# Side-chain swaps in a minibinder against a GNAT family N-acetyltransferase

Target, a GNAT family N-acetyltransferase from Gammaproteobacteria: MNITYRSATSEDYQFTFELKKVAEMDAITAVFGWDEELQQELHRQEWNSGLPTIICMDGKPIGTYLLESKRGTLFFSRFFILPAFQNMGIGSQILQTIIKVSLQTHYPCKLCYLQCNRVGELYKRFGFIDYETDDAFVHMQFEPPFTHHMEAGVLLERIK

Starting binder, 64 residues: MKLQRYVAKRLPGGITAEDFFRLYYIALKRWRREKGREVEDEEDMDEFAAEFIRLYRENADEFF

Backbone model:
Amino acid sequence: MNITYRSATSEDYQFTFELKKVAEMDAITAVFGWDEELQQELHRQEWNSGLPTIICMDGKPIGTYLLESKRGTLFFSRFFILPAFQNMGIGSQILQTIIKVSLQTHYPCKLCYLQCNRVGELYKRFGFIDYETDDAFVHMQFEPPFTHHMEAGVLLERIK
Amino acid sequence: MKLQRYVAKRLPGGITAEDFFRLYYIALKRWRREKGREVEDEEDMDEFAAEFIRLYRENADEFF
């Protein structure tokens, strides 16, 4: 099994839409209702806002995630893995990487997910804690501890 | 839903689906609190969309 990561290209447009649909349609239906035309339009706009990282197994796309940094905070989003590839430790490897970035930068890492999505159980296991919850969304963050082993140069470059 | 599509097509571009629903929920709760009713007609939809866009532009750093 060979897991690799790459930037998305225009060829990933339909894959990423179908992946989101498989991953979120039930939750969106429960909270807002599923409107296919709306979801196609939002996907088009999302594509223009910035592209996720594609998770590949043996060269084939199986998932996505996005990690962005803004003003000393990391934002983790668009995290989906096709059902056939879940429970293989892939999501855990990605979360370990995300947490390592948070520890190295001393930036907290924030995410949110729709109510009714079971992914929250995974996030809790990796030390994410609820900081805000409403009728539609759960917001979580990982707070890096005060002291951590890092390369001093990397830490200084990431603190702004 | 007709209101969601109405708003989505009027955006200046670049919103993610997650940010859209986050902002839509916030704007809808604010509308209900302030107006005491649902969005009902085209005048309401225009007002709602304008407020949504204003919130989107003003709070872009908070939406990811």
């Amino acid at each position: 099994m060979n897991i690799t990561y790459r930037s998305a290209t225009s060829e990933d447009y339909q894959f990423t839409f179908e992946l989101k649909k498989v991953a979120e349609m039930d939750a969106i239906t429960a909270v807002f209702g599923w409107d296919e035309e709306l979801q196609q339009e939002l996907h088009r706009q999302e594509w223009n806002s910035g592209l996720p990282t594609i998770i590949c197994m043996d060269g084939k796309p199986i998932g996505t995630y996005l990690l962005e940094s803004k003003r000393g905070t990391l934002f983790f989003s668009r995290f989906f893995i096709l059902p056939a590839f879940q429970n293989m430790g892939i999501g855990s490897q990605i979360l370990q990487t995300i947490i390592k970035v948070s520890l190295q930068t001393h930036y907290p890492c924030k995410l949110c997910y729709l109510q009714c999505n079971r992914v929250g159980e995974l996030y809790k296991r990796f030390g994410f804690i609820d900081y805000e919850t409403d009728d539609a969304f759960v917001h979580m963050q990982f707070e890096p501890p005060f002291t951590h082993h890092m390369e001093a140069g990397v830490l200084l470059e990431r603190i702004k | 839903m007709k209101l969601q599509r109405y708003v989505a097509k009027r955006l200046p571009g670049g919103i993610t689906a997650e940010d859209f629903f986050r902002l839509y929920y916030i704007a809808l709760k604010r509308w209900r609190r302030e107006k005491g009713r649902e969005v009902e007609d085209e005048e309401d939809m225009d007002e709602f969309a304008a407020e949504f866009i204003r919130l989107y532009r003003e709070n872009a750093d908070e939406f990811f």

The site combined hydrophobic target residues (Phe32, Leu38, Leu42, Phe137) with acidic and polar ones (Asp35, Glu37, Gln45, Glu46, Asp135). The starting binder covered them with its first two helices and the connecting loop, while its C-terminus reached target Lys70. All structures and binding effects described here were predicted, not measured.

Each variant was built on the baseline, the best design up to that point, and compared with it.

## 1. R22W/Y25W

The double swap R22W/Y25W scored above the starting design and became the baseline. In binder helix 2, Trp25 kept the tyrosine's contacts with target Phe32, Asp135 and Ala136, reached Phe137, and formed a hydrogen bond to Asp134. Binder Trp22 only grazed target Phe137 and His139, against which the arginine had rested, and hydrogen bonds shifted in helix 1 and the loop. An indole's broad face and NH donor plausibly suited the aromatic and acidic surroundings of position 25, but neither swap was tested alone.

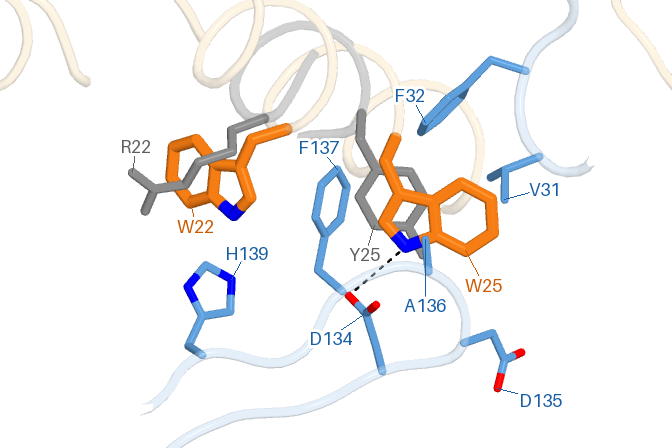
Y25W and R22W, with old side chains gray, new ones orange and target residues blue, including Phe32, Asp134, Phe137 and His139. These views use one predicted model apiece and draw its polar contacts as dashes; the discussion ignores those that don't recur across predictions.

## 2. Y24K/L28V

Computed binding went down sharply with Y24K/L28V, and the pair was dropped. In helix 2, binder Tyr24 had lain against target Phe32, whereas Leu28 had no consistent partner on the target. The variant could not be placed reliably. Replacing an aromatic contact with a charge may have hurt, as may valine's low helix propensity.

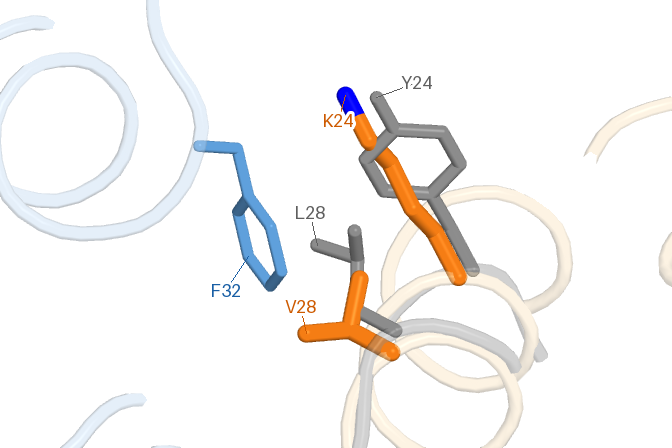
Y24K/L28V laid onto the earlier design's pose, beside target Phe32.

## 3. G14D

G14D was predicted to strengthen binding and was carried forward. In the binder's first loop, Gly14 had scarcely reached target Gln45, while Asp14 settled against it. The backbone of binder Phe63 also gained a hydrogen bond to target Lys70. A short polar side chain probably suited the neighbouring glutamine, and removing glycine may have steadied the loop.

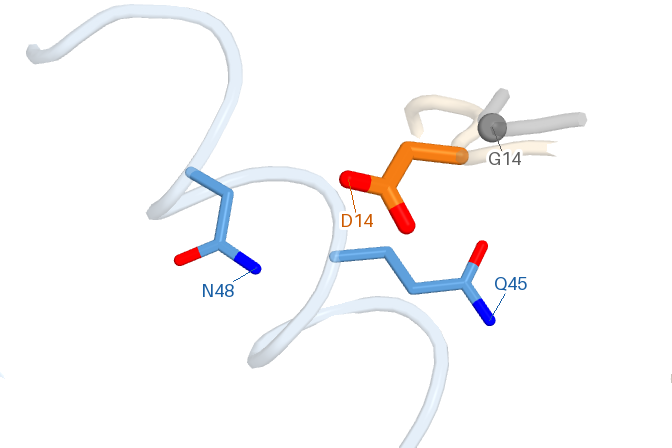
G14D with target Gln45 and Asn48.

## 4. R5N/D14H/E18W/W25F

This variant, R5N/D14H/E18W/W25F, scored far below the baseline and gave no dependable complex. It removed the charge behind binder Arg5's salt bridges to target Asp35 and Glu37, along with the Trp25 donor to target Asp134. It also replaced binder Asp14 and added bulk at position 18, near target Glu46, Ser77 and Cys112. The loss could not be assigned to any one swap.

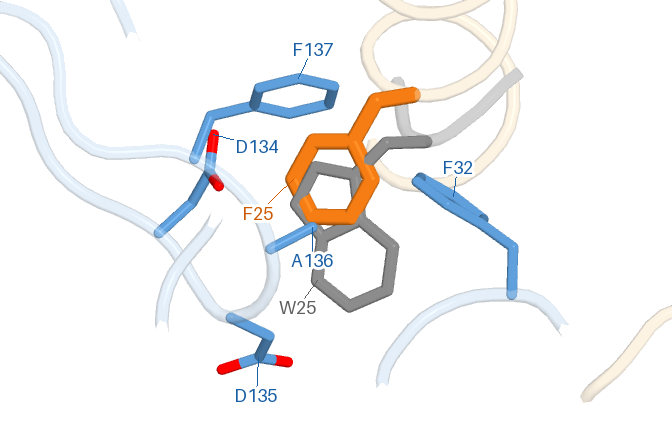
W25F with target Phe32, Asp134, Asp135, Ala136 and Phe137.

## 5. W25R/F63Y

With W25R/F63Y, the binder was predicted to bind much worse. Its Arg25 still met target Phe32 and formed salt bridges to Asp134 and Asp135, but no longer covered Ala136 or Phe137. Binder Tyr63 brushed target Phe75 and lacked the earlier backbone hydrogen bond to Lys70. Binder Gln4 and Asp14 also lost interactions, although Arg5, Ala8 and Lys9 gained some. The added charge pairs apparently did not repay the lost packing and hydrogen bonds.

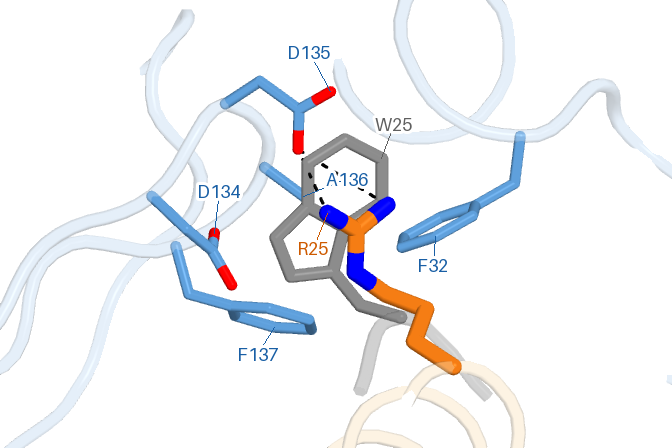
W25R among target Phe32, Asp134, Asp135 and Phe137.

## 6. D14Q/K29S

D14Q/K29S was predicted to weaken binding and was not kept. Binder Gln14 met target Gln45 as the aspartate had. In helix 2, the short, neutral Ser29 could not replace Lys29's salt bridge to target Asp134, and binder Trp22 lost packing against target Phe137 and His139. The contacts pointed more to position 29 than to 14, without separating them.

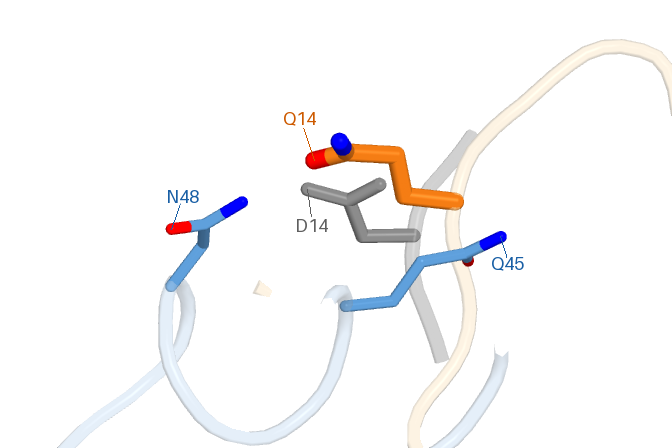
D14Q beside target Gln45 and Asn48.

## 7. R5Y/D14I/E18D/F63I

Computed binding fell steeply for R5Y/D14I/E18D/F63I, leaving the baseline unchanged. No trustworthy arrangement emerged, so only the old contacts offered clues. Tyrosine at binder position 5 could not supply a positive charge to target Asp35 and Glu37, and isoleucine at 14 offered no polar group to target Gln45. The swaps at 18 and 63 may also have contributed.

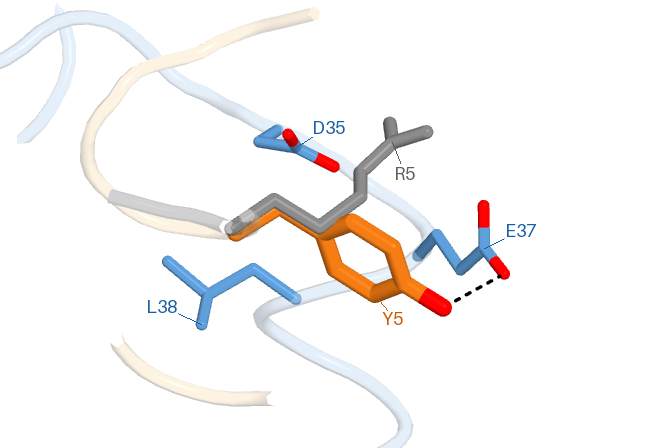
R5Y with target Asp35, Glu37 and Leu38.

## 8. D14H/I15H/K29Y/F63D

The combination D14H/I15H/K29Y/F63D scored far below the baseline, and its position on the target was uncertain. The swaps affected the binder loop beside target Gln45, the salt bridge to target Asp134, and the tail whose backbone had bonded to target Lys70. With separate regions altered together, the cause remained unresolved.

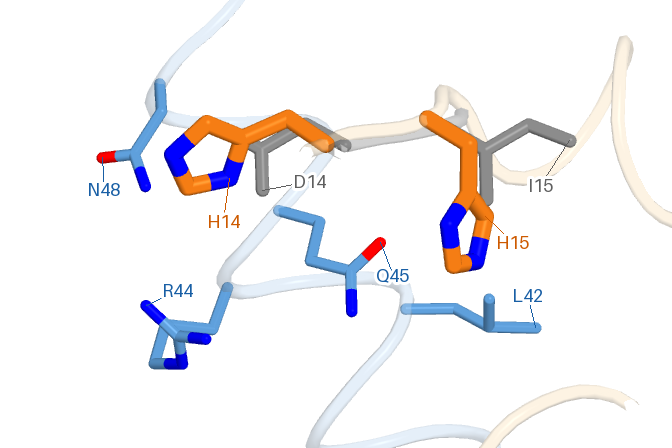
I15H and D14H laid onto the earlier design's pose, with target Leu42, Arg44, Gln45 and Asn48.

## 9. A17T/F63L

Computed binding went up with A17T/F63L, and both swaps entered the baseline. At the start of helix 2, Thr17 retained alanine's contact with target Leu42 and its backbone hydrogen bond to Glu46, while adding hydrogen bonds to target Lys20 and Glu46. In the tail, Leu63 made only slight contact with target Lys70, but binder Asp61 gained a salt bridge to target Arg71. Threonine's hydroxyl and methyl groups seemed well matched to a spot bordered by both charged and hydrophobic residues, though its share of the gain was not isolated.

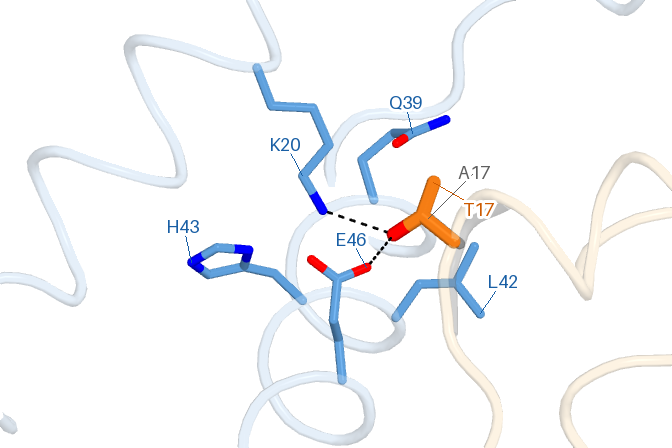
A17T among target Lys20, Gln39, Leu42, His43 and Glu46.

## 10. T17S

The T17S variant was predicted to bind worse, so threonine stayed. Binder Ser17 preserved the contact with target Leu42 and the backbone bond to Glu46, but lost the side-chain hydrogen bonds to target Lys20 and Glu46. Interactions with target Lys70 and Arg71 were also lost near the binder's C-terminus. Since serine has a hydroxyl too, threonine's methyl group may have served to orient it.

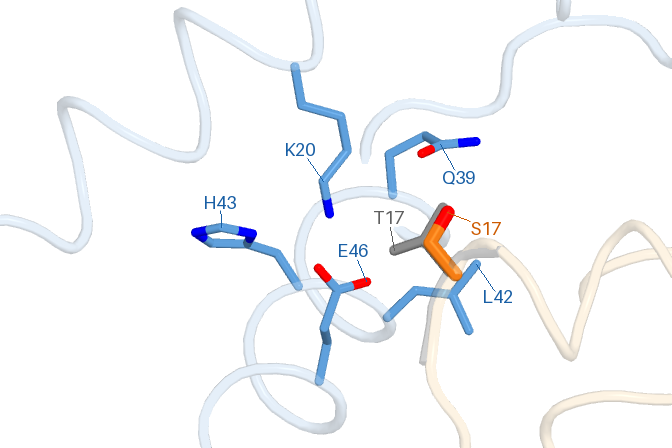
T17S with target Lys20, Leu42 and Glu46.

## 11. Q4M/F20L

Q4M/F20L was predicted to weaken binding greatly and yielded no reliable model of the complex. In helix 1, binder Gln4 had hydrogen-bonded to the backbone of target Phe32 and Gly33, a role that methionine's side chain cannot fill. Binder Phe20 had rested on target Leu38 and Leu42, and leucine offered less surface. Either change could have been responsible.

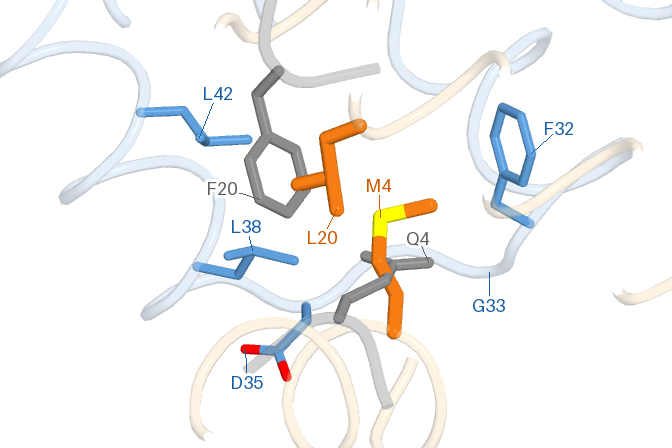
Q4M/F20L with target Phe32, Gly33, Leu38 and Leu42.

## 12. I15K

The single loop swap I15K scored far below the baseline. Binder Ile15 had bonded to target Gln45 through its backbone, whereas Lys15 made a hydrogen bond to Gln45 and a backbone-to-backbone bond with target Glu46. Elsewhere, binder Gln4, Asp14 and Phe20 lost interactions with target Gly33, Gln45 and Leu38, respectively. Isoleucine may have held the loop in a shape that supported the wider interface.

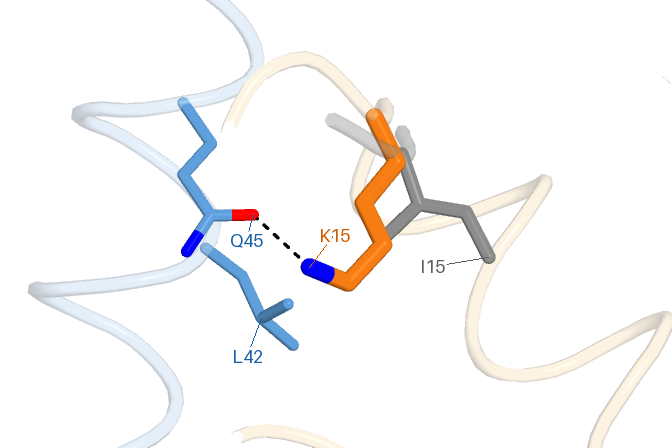
I15K beside target Leu42 and Gln45.

## 13. F20V

F20V sent computed binding far down, and the variant could not be positioned with confidence. Valine was probably too short to span target Leu38 and Leu42 as the binder's phenyl ring had, and it may also have destabilized helix 2. This suggested that the smaller residue at position 20 had also contributed to the loss in variant 11.

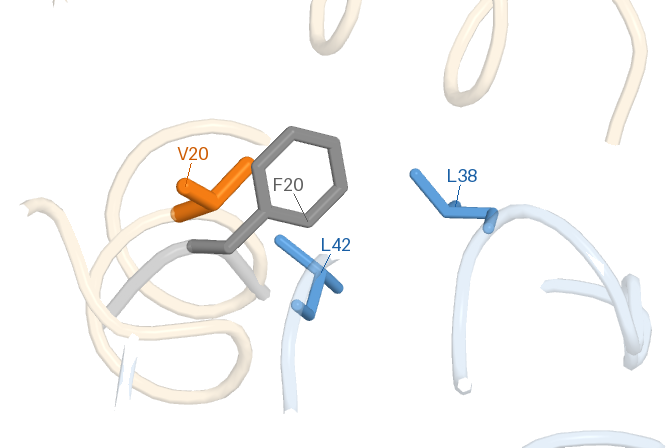
F20V laid onto the earlier design's pose, with target Leu38 and Leu42.

## 14. A8L/F21L/E62N/F64P

The A8L/F21L/E62N/F64P variant was predicted to bind better and became the baseline. In helix 1, Ala8 had hardly reached target Leu38, while Leu8 lay against target Leu38, Glu41 and Leu42. Binder Leu21 kept target Ile28 and Phe32 but gave up Gln39 and Leu42. Binder Asn62 remained as peripheral as the glutamate, and Pro64 exchanged a backbone hydrogen bond to target Lys70 for contact with Glu68 and Phe75. Added packing at positions 8 and 64 was a plausible explanation, but no swap was tested separately.

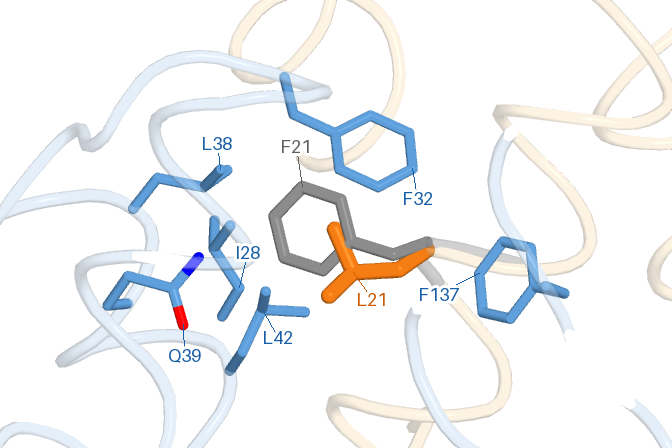
F21L among target Ile28, Phe32, Gln39 and Leu42.

## 15. K29V

K29V scored below the baseline and was discarded. Binder Val29 made no lasting contact with the target, and the salt bridge to target Asp134 disappeared with no other change in contacts. Together with variant 6, this supported a long, positively charged side chain here.

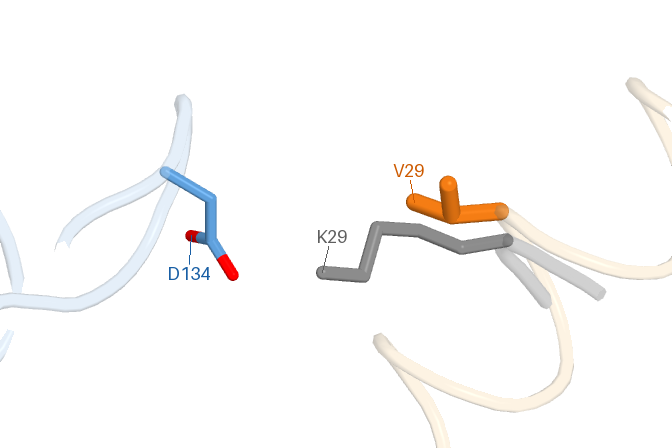
K29V beside target Asp134.

## 16. R5K

Computed binding was essentially unchanged by R5K, and the baseline kept arginine. Binder Lys5 reproduced the salt bridges to target Asp35 and Glu37 and added contact with Leu38. This acidic pair appeared to accept either positive side chain.

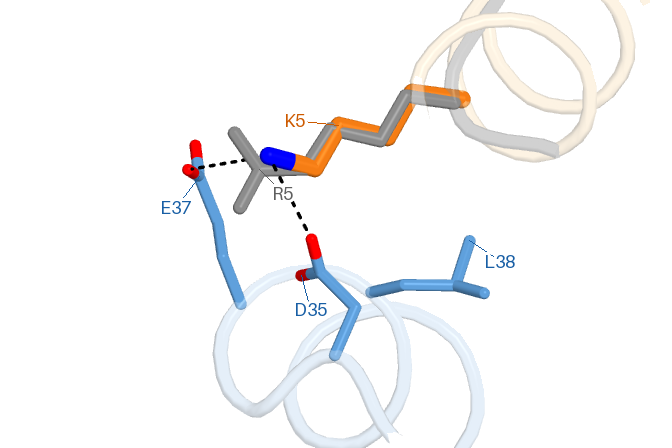
R5K with target Asp35, Glu37 and Leu38.

## 17. R5N/W25Y

R5N/W25Y was predicted to weaken binding and was not retained. Binder Asn5 hydrogen-bonded to target Asp35 and touched Leu38, but made no salt bridges. Binder Tyr25 kept most of tryptophan's packing, lost target Val31, and bonded to the backbone of target Asp135 instead of to Asp134. Binder Lys29 also lost its salt bridge, and Glu18 its contact with target Cys112. Reduced charge pairing and the smaller ring could both have mattered.

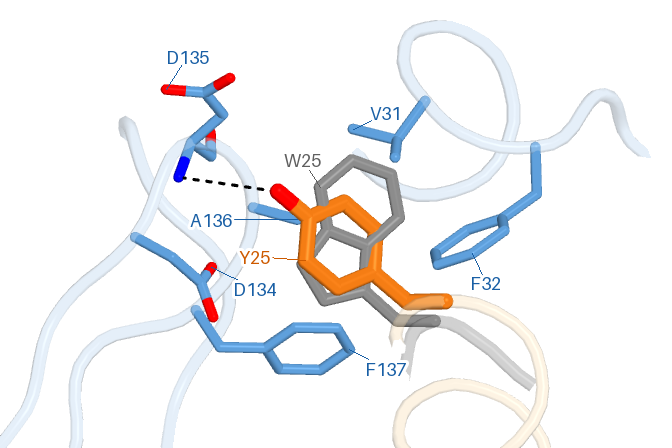
W25Y with target Val31, Phe32, Asp134, Asp135 and Phe137.

## Final design

Variant 14 was the best overall and scored far above the start. It carried A8L/G14D/A17T/F21L/R22W/Y25W/E62N/F63L/F64P.

Final sequence: MKLQRYVLKRLPGDITTEDFLWLYWIALKRWRREKGREVEDEEDMDEFAAEFIRLYRENADNLP

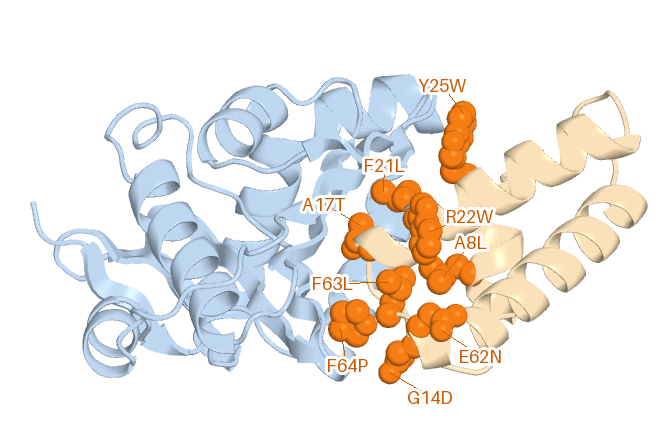
The final complex, with the target pale blue, the binder pale orange and side chains that differ from the start as orange spheres.

## What this target wants from a binder

The predictions favored broad hydrophobic coverage: binder Leu8 and Phe20 at the target's Leu38/Leu42 patch, binder Leu21, Tyr24 and Trp25 around target Phe32, and both tryptophans against target Phe137. At the tail, binder Leu63 and Pro64 covered target Phe75.

Around these contacts, they favored arginine or lysine at binder position 5 for target Asp35 and Glu37, and lysine at 29 for target Asp134. Binder Asp14 suited target Gln45, Thr17 linked target Lys20 and Glu46, and Gln4 bonded to the target backbone.

Single swaps argued against serine at binder position 17, valine at 20 or 29, and lysine in place of Ile15. Combined swaps argued, less directly, against replacing Tyr24 or Trp25 or removing the charge at position 5. New polar bonds did not improve predicted binding in variants 5 and 12, where established packing was lost.